Scientist: The target is the type II secretion system pilot lipoprotein GspS, from an unclassified Pantoea.

Target sequence: MKMTNRLRTCVFVFLATALSGCQQHPPAKTLQPQQLNQLSALVAGSNWTRDYCQRSDIPDQQTLMRGALGQAKTRGWNTAQIEPQMLSNAINQRYAALTKDNQTNAQKCAALNVAIAPFLSHMRG

Starting nanobody, numbered sequentially along the chain: QVQLVESGGGLVQAGGSLRLSCTASGYTSGIDLEAWYRQAPGKERELVAAILFTGYTYYADSVKGRFTISRDNTKNTVSLQMDSLKPEDTAVYYCNAQIRSGSFVTFDDFWGQGTQVTVSS

Modelled complex:
């Protein structure tokens, strides 16, 4: 009882205040499932742009995956629990969905070239 | 236009079970991620469980083995089965959905209004 009450109080105060400014929150902006969602979209969009938009300068999927995870780490995301097979599976499913999207290839290329440019630029830097 | 409506909250004794449901409407593209968050008074909102369009599921450590997220695509409903409930699970539970934006590589977040879950000891 005493330890439980003090532990709840200490944990609550530390977690509440520490989470905003202490040891457990460098990756607080996006949680693991949102990270998988965003990273897979970025890599799949880049793959599709390479394949359908005559962008042979865009590197292969493995290079894109490393670049995306590296940028996620610089944003403070905790990528340790994103397994490569999970990311690859999500990339492949998004690529297929992008291919089936009803917009024309020209429309997709215009939107994707704009949206992926910051990601590709940071990979060279 | 996108609306998420939660249901199934209530009062239950410790050790009991509840099933929350979230029904989505008003979207024009598929939903890429659906999640349940909870917020107790005086605490930050925390992710409880999520399911991606791929079928991948995520659970917070505090609920693994007790909570199960599932999706019924015929009803556009995501459910959270909560078993072995503890007083610490008392919170407002919110449904969240991420829907792909027109850029193909970004998402918009949508939230329900929340449903109260109270677990008495």
């Amino acid at each position: 009882m005493k330890m439980t009450n003090r532990l709840r109080t200490c944990v609550f105060v530390f977690l509440a205040t520490a989470l905003s400014g202490c040891q457990q929150h460098p990756p607080a902006k996006t949680l693991q499932p949102q990270q998988l969602n965003q990273l897979s979209a970025l890599v799949a969009g880049s793959n599709w742009t390479r394949d359908y938009c005559q962008r042979s300068d865009i590197p292969d999927q493995q290079t894109l995956m490393r670049g995306a995870l590296g940028q996620a780490k610089t944003r403070g995301w905790n990528t340790a629990q994103i397994e490569p097979q999970m990311l690859s599976n999500a990339i492949n499913q998004r690529y297929a969905a992008l291919t089936k999207d009803n917009q024309t290839n020209a429309q997709k290329c215009a939107a994707l070239n704009v949206a992926i440019a910051p990601f590709l630029s940071h990979m060279r830097g | 236009q996108v609306q998420l409506v939660e249901s199934g909250g209530g009062l239950v004794q410790a050790g009991g079970s509840l099933r929350l449901s979230c029904t989505a409407s008003g979207y024009t593209s598929g939903i890429d991620l659906e999640a349940w968050y909870r917020q107790a008074p005086g605490k930050e909102r925390e992710l409880v469980a999520a399911i991606l369009f791929t079928g991948y599921t995520y659970y917070a450590d505090s609920v693994k083995g007790r909570f199960t997220i599932s999706r019924d695509n015929t009803k556009n409903t995501v459910s959270l089965q909560m078993d072995s409930l503890k007083p610490e699970d008392t919170a407002v539970y919110y449904c969240n959905a991420q829907i792909r934006s027109g850029s193909f590589v970004t998402f918009d977040d949508f939230w329900g209004q929340g449903t109260q879950v109270t677990v008495s000891s």

Colleague: All structures and outcomes here are computed predictions, untested by experiment.

Scientist: Does the T54I variant, altered in CDR2, bind less well than the starting design?

Colleague: Yes, it is predicted to bind less well. The binder's Thr54 rests against the target's Ala90 and Gln93, and isoleucine keeps those neighbours, so the contacts don't explain the drop. Perhaps this partly polar spot prefers threonine's hydroxyl to extra hydrocarbon. The starting design remains the incumbent.

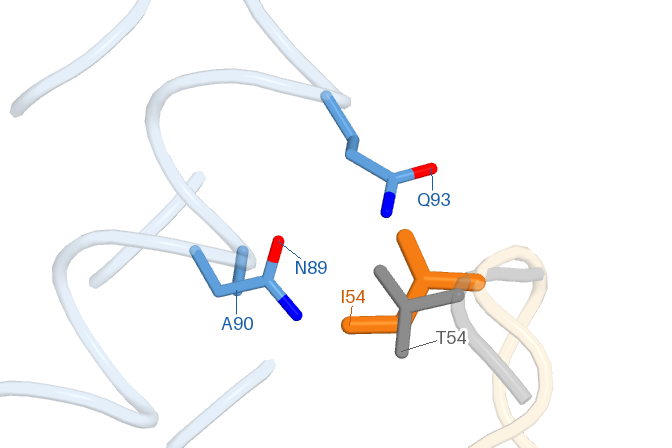
T54I near the target's Asn89, Ala90 and Gln93, with the old side chain gray, the new one orange and target residues blue. Dashes in these pictures mark polar contacts in a single prediction; the text counts only contacts that most of the models share.

Scientist: What impact does Q98Y, in CDR3, have on binding strength?

Colleague: Predicted strength is essentially unaffected. Gln98 hydrogen-bonds to the target's Asn37, whereas tyrosine only grazes Asn37 and Gln34, and the binder's Leu52 loses touch with the target's Pro33. That hydrogen bond therefore seems dispensable, but the ring brings no benefit and is not kept.

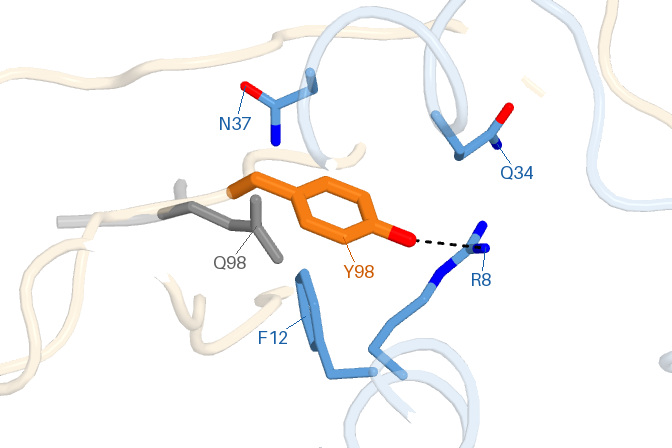
Q98Y with the target's Arg8, Phe12, Gln34 and Asn37.

Scientist: How would D32S in CDR1, with R100L and F104Y in CDR3, change engagement with the target?

Colleague: They weaken the modelled engagement, and the nanobody docks differently. The salt bridges from its Asp32 to the target's Arg94 and from its Arg100 to the target's Asp101 disappear. Leu100 lies against the target's Asn37 and Ala41, while Ser32 just brushes Gln38. Phe104 had nestled among the target's Leu98, Asp101, Gln103, Lys108, Ala111 and Leu112, but Tyr104 merely skims Arg94. No single substitution can be blamed, and the set is dropped.

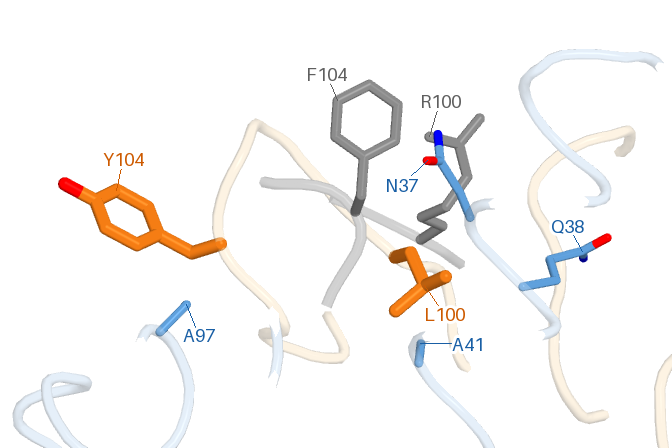
F104Y and R100L, with the old binder overlaid on the new pose, near the target's Asn37, Gln38, Ala41 and Ala97.

Scientist: Is T54S a gain-of-affinity substitution?

Colleague: No, it reduces predicted affinity. Serine keeps the hydroxyl but lacks the methyl group, losing the target's Ala90 and hardly reaching Gln93. Since isoleucine also falls short, I infer that the site suits threonine's combination of small size, methyl and hydroxyl. Thr54 stays.

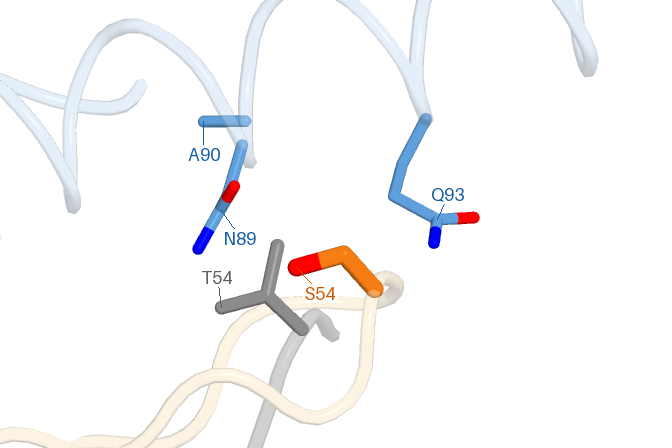
T54S beside the target's Asn89, Ala90 and Gln93.

Scientist: Does T54S combined with V105T, in CDR3, bind less well than the incumbent?

Colleague: Yes, less well, by prediction. Ser54 now hydrogen-bonds to the target's Gln93 but still misses Ala90. Thr105 keeps valine's contacts with the target's Ala41, Leu42 and Ala115 and adds a backbone hydrogen bond to Gln38. T54S is unfavorable alone, so the effect of V105T is unclear, but the new bonds do not rescue the pair.

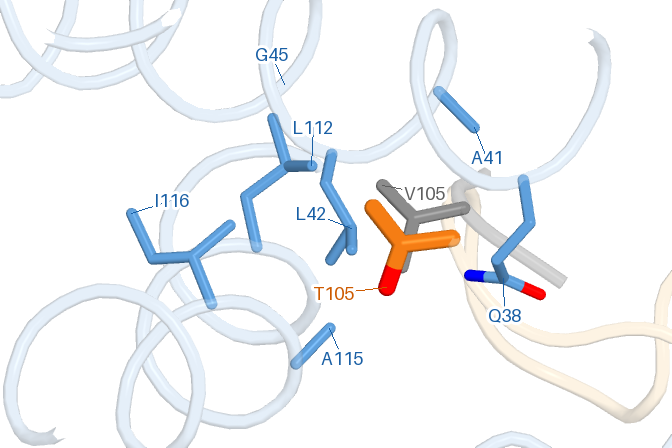
V105T among the target's Gln38, Ala41, Leu42 and Ala115.

Scientist: What do R100K, V105I and F107L, all in CDR3, do to binding strength?

Colleague: Predicted strength decreases sharply. Lys100 fails to keep arginine's salt bridge to the target's Asp101, though Ile105 retains valine's contacts. Phe107 had covered the target's Asn37, Ala41 and Arg94, and leucine only grazes Asn37. The binder's Leu52 and Thr54 also lose some contact, despite new hydrogen bonds from its Tyr37 and Asn96. Losing the broad ring may matter, but this trial cannot separate the causes. None is kept.

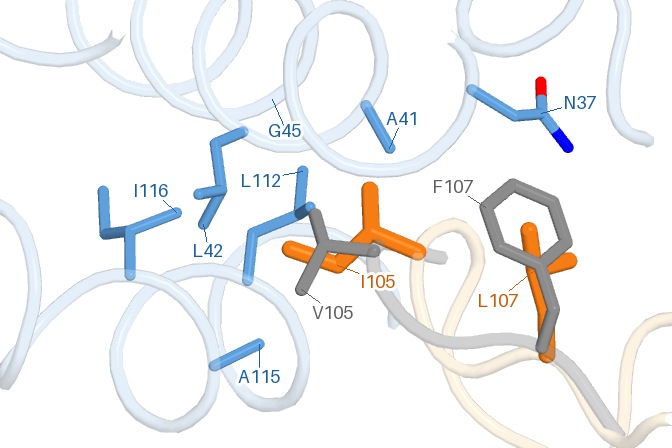
V105I and F107L with the target's Asn37, Ala41, Leu42 and Ala115.

Scientist: How would D32S alone change engagement?

Colleague: It strengthens the predicted engagement. Aspartate's salt bridge to the target's Arg94 gives way to hydrogen bonds from serine to both Asn37 and Arg94. A small neutral hydroxyl may link those residues without the cost of stripping water from a charge. This variant becomes the incumbent.

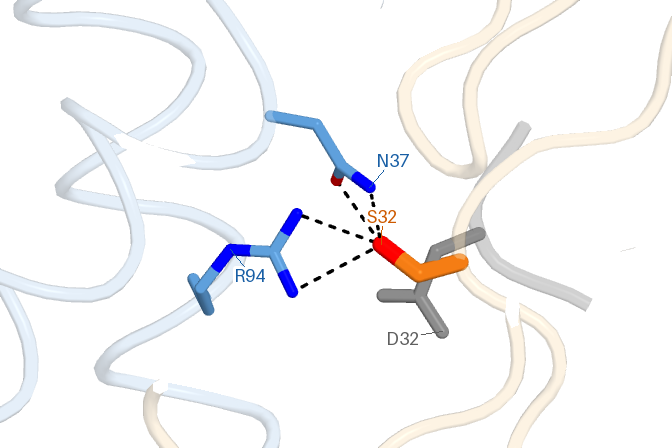
D32S beside the target's Asn37 and Arg94.

Scientist: Is S103D, in CDR3, a gain-of-affinity substitution?

Colleague: No, computed affinity falls steeply. Ser103 lightly touches the target's Ala111, Leu112 and Ala115. With aspartate, the nanobody adopts another binding arrangement, leaving that residue faintly in contact with Arg94. A carboxylate is probably unwelcome beside such a nonpolar patch, so Ser103 stays.

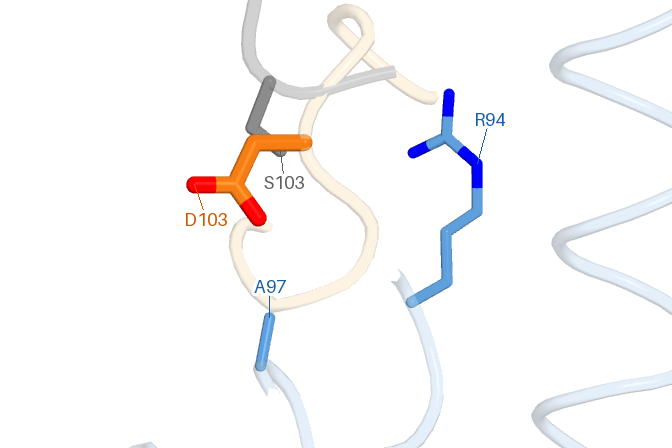
S103D, with the old binder overlaid on the new pose, near the target's Arg94 and Ala97.

Scientist: Does the variant with E34T in CDR1 and G102S in CDR3 bind less well than the incumbent?

Colleague: No, it is predicted to bind better. Neither glutamate nor threonine at 34 makes lasting contact with the target, and serine at 102 skims its Ala111 just as glycine does. The nanobody settles a little differently, but the direct contacts don't explain the gain. Removing a charge or stiffening the loop might contribute. Both substitutions enter the incumbent.

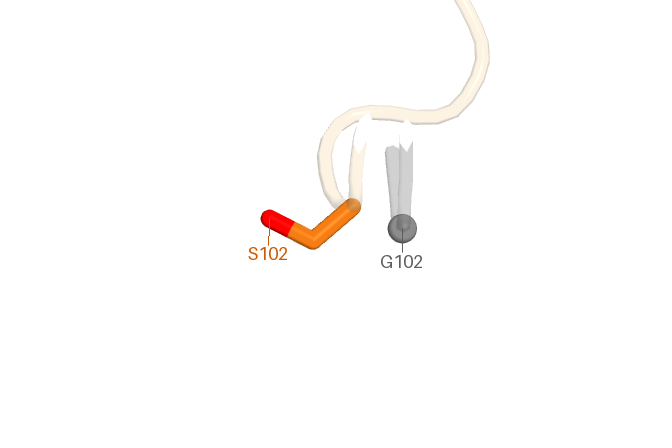
G102S, with the old binder overlaid on the new pose and no target residue close enough to draw.

Scientist: What is the impact of L33I in CDR1 with Y58N in CDR2?

Colleague: Predicted binding strength drops a long way. Leu33 lies against the target's Pro33, Gln34 and Asn37, but isoleucine, which branches nearer the backbone, holds none of them. Asn58 scarcely reaches the Pro33 that tyrosine covered. The binder also moves, and its Phe104 loses the target's Gln103. Together the substitutions appear to strip nonpolar cover from the proline, and both are discarded.

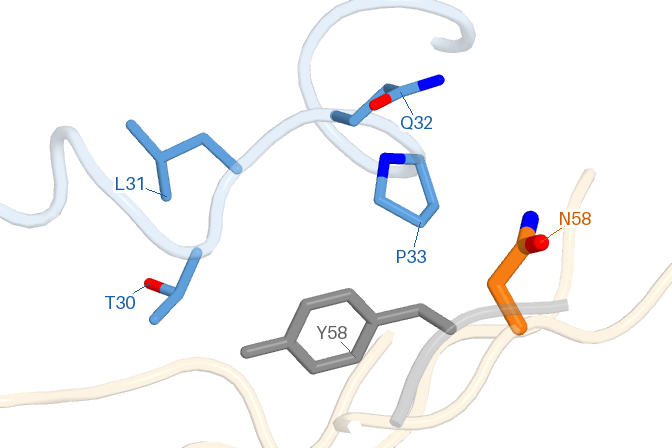
Y58N near the target's Thr30, Leu31, Gln32 and Pro33.

Scientist: How would I99V, in CDR3, change engagement?

Colleague: It leaves the modelled engagement about the same. Neither side chain makes persistent contact with the target, so trimming a carbon presumably changes little. The incumbent keeps Ile99.

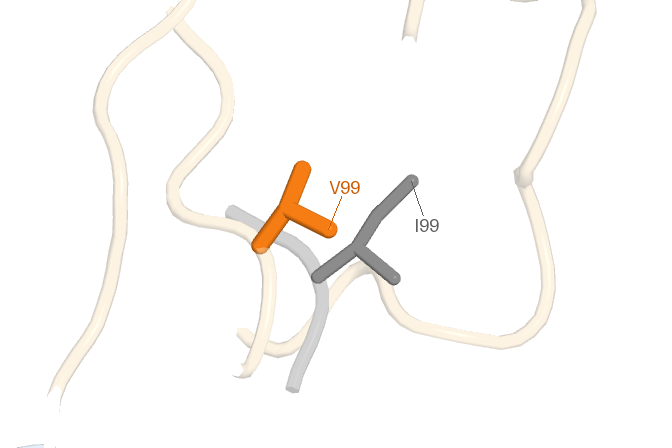
I99V, with no target residue close enough to draw.

Scientist: Is L33I with the CDR3 substitutions D108E and D109G a gain-of-affinity combination?

Colleague: No, predicted affinity is greatly reduced. The variant cannot be placed reliably on the target, so its contacts are unknown. In the incumbent, Asp108 only brushes the target's Asn5 and Asp109 has no stable partner, while Leu33 sits against Pro33, Gln34 and Asn37. L33I now appears in two poor variants, which makes it suspect, although glycine could also loosen CDR3. The incumbent stands.

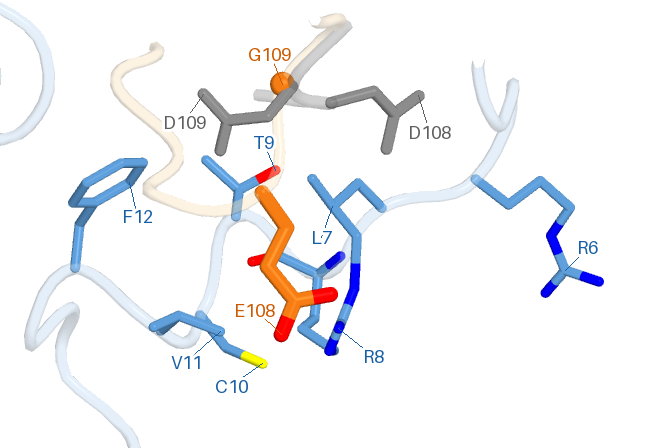
D108E and D109G, with the variant overlaid on the earlier design's pose, near the target's Arg6 through Phe12.

Scientist: Does the variant with L52H in CDR2, plus R100L and F104Y, bind less well than the incumbent?

Colleague: No, it binds better in the prediction and becomes the incumbent. His52 keeps leucine's contact with the target's Leu36, gives up Pro33 and hydrogen-bonds to Asn37. Leu100 trades the salt bridge with the target's Asp101 for contact with Arg94. Tyr104 stays in phenylalanine's pocket, losing Gln103 but hydrogen-bonding to Asp101, so it may take over arginine's role as that residue's partner. The binder's Tyr56 gains a hydrogen bond to the target's Asn89, while its Leu33 loses Asn37.

The credit belongs to the set. R100L and F104Y fared worse earlier, without His52, Thr34 and Ser102, so their value seems to depend on context.

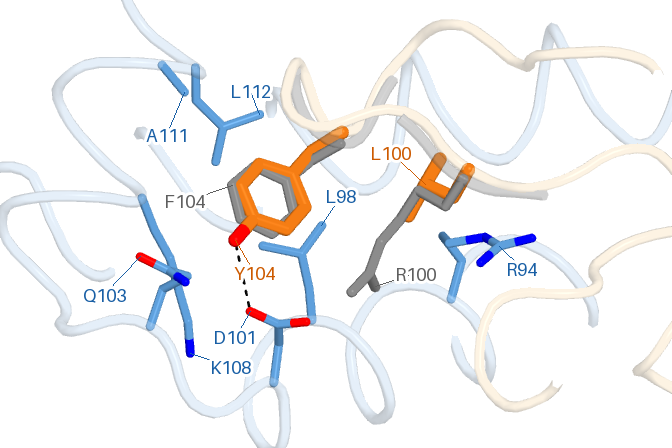
F104Y and R100L with the target's Arg94, Leu98, Asp101, Lys108 and Leu112.

Scientist: What impact do V105I and F110W, both in CDR3, have?

Colleague: Predicted binding strength is roughly unaffected. Ile105 adds the target's Ala41 and Ile116 to valine's Leu42 and Ala115, while Trp110 loses the contact phenylalanine makes with the target's Arg6. The effects may cancel, or both may be small. Isoleucine appears to fit, but neither substitution is carried forward.

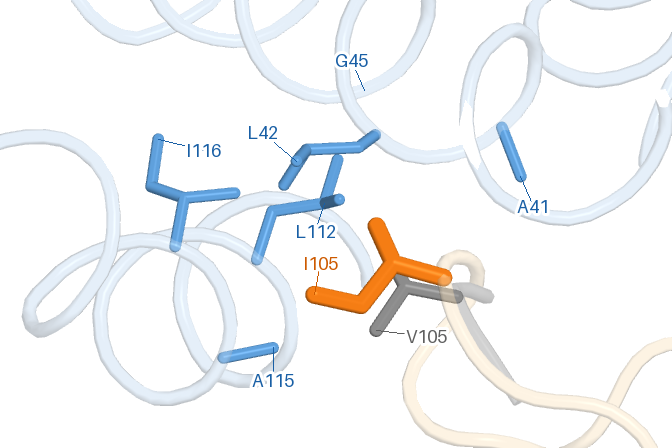
V105I among the target's Ala41, Leu42, Ala115 and Ile116.

Scientist: How would S32E, F107H and F110R change engagement?

Colleague: They weaken it greatly, according to the prediction. Glu32 forms a salt bridge with the target's Arg94 but loses serine's bond to Asn37. His107 hydrogen-bonds to Asn37 yet gives up Gln38, Ala41 and Arg94, and Arg110 lets go of the target's Arg6. The binder's Leu47, Tyr56 and Tyr58 also lose contacts, though its Gln98 gains one. The new polar links seem a poor exchange for aromatic coverage, and the incumbent holds.

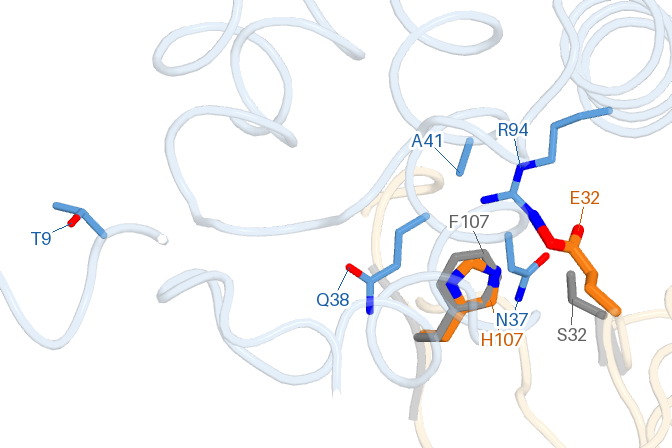
F107H and S32E with the target's Asn37, Gln38, Ala41 and Arg94.

Scientist: Is S32G with S102K a gain-of-affinity pair?

Colleague: No, it lowers predicted affinity. Without a hydroxyl, Gly32 only skims the target's Asn37 and Arg94, while Lys102 brushes Ala111 as serine does. The binder repositions somewhat, and its Leu100 loses Arg94. The missing hydrogen bonds are a plausible cause, although lysine may contribute. Both serines stay.

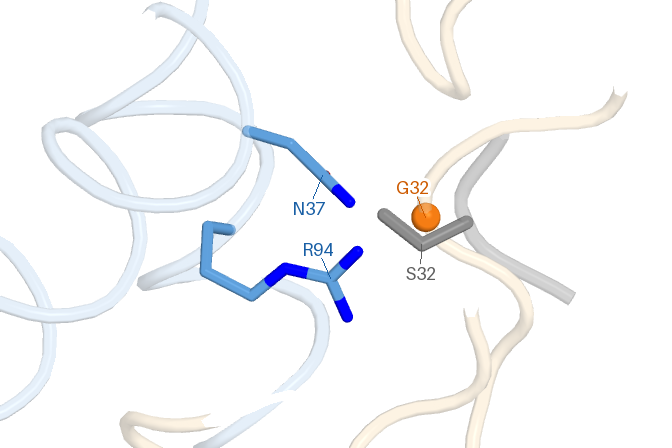
S32G beside the target's Asn37 and Arg94.

Scientist: Does the variant with V105D and F107L bind less well than the incumbent?

Colleague: Yes, it is expected to bind far less well, and no dependable arrangement of the complex emerges. Aspartate would put a charge where valine meets the target's nonpolar Leu42 and Ala115. Leucine would remove the ring spanning Asn37, Gln38, Ala41 and Arg94. Either could be damaging, and neither is adopted.

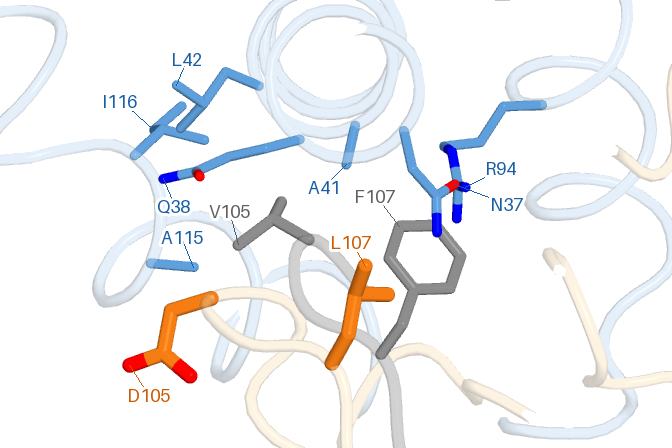
F107L and V105D with the target's Asn37, Ala41, Leu42, Arg94 and Ala115.

Scientist: What does S32D do to binding strength?

Colleague: Predicted strength decreases. Aspartate restores the salt bridge to the target's Arg94 but forfeits the bond to Asn37, while the binder's Leu100 loses Arg94 and its Val105 loses Leu42. Serine thus beats aspartate in two backgrounds, supporting the idea that linking Asn37 and Arg94 matters more than pairing charges. Ser32 stays.

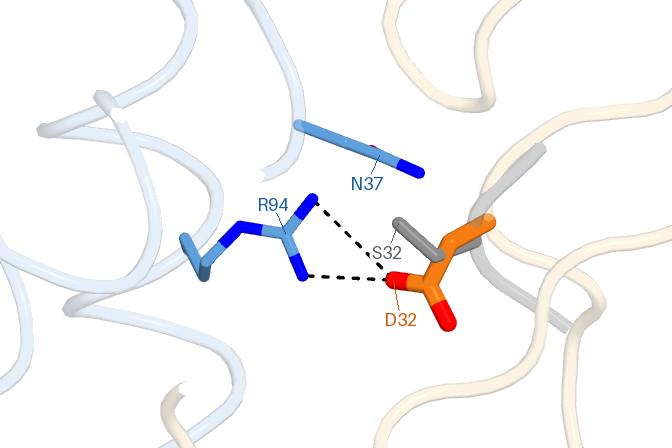
S32D beside the target's Asn37 and Arg94.

Scientist: Which design is best overall?

Colleague: The one carrying D32S, E34T, L52H, R100L, G102S and F104Y. It is predicted to bind far better than the starting nanobody, with a confidently modelled interface.

Final sequence: QVQLVESGGGLVQAGGSLRLSCTASGYTSGISLTAWYRQAPGKERELVAAIHFTGYTYYADSVKGRFTISRDNTKNTVSLQMDSLKPEDTAVYYCNAQILSSSYVTFDDFWGQGTQVTVSS

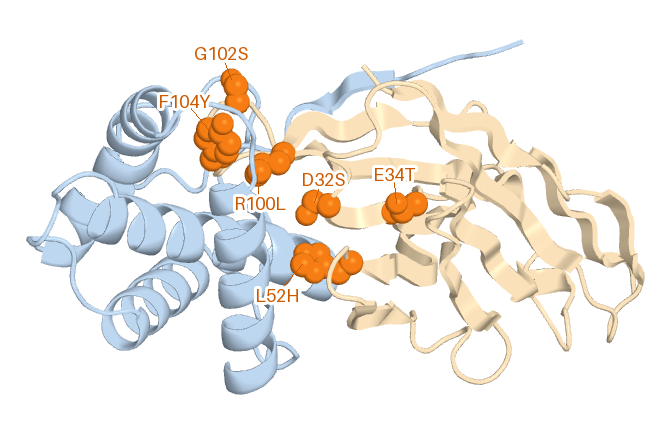
The final complex, with the target pale blue, the binder pale orange and side chains that differ from the start as orange spheres.

Scientist: What does this target want from a binder?

Colleague: The predictions favor nonpolar coverage with well-placed neutral hydrogen bonds. The binder's Leu33, Leu47, Ala50 and Tyr58 surround the target's Pro33. A small hydroxyl at binder position 32 links the target's Asn37 and Arg94, and threonine at 54 fits against Ala90 and Gln93. In CDR3, they favor an aromatic ring at 104 in the pocket by the target's Leu98 and Leu112, valine or isoleucine at 105 against Leu42 and Ala115, and phenylalanine at 107 over Asn37, Ala41 and Arg94. His52, Leu100 and Tyr104 are favored as a set, as are Thr34 and Ser102.

They argue against aspartate at 32 or 103 and against isoleucine or serine at 54. Less certainly, because these come only in combinations, they disfavor glutamate or glycine at 32, isoleucine at 33, asparagine at 58, aspartate at 105, and leucine or histidine at 107.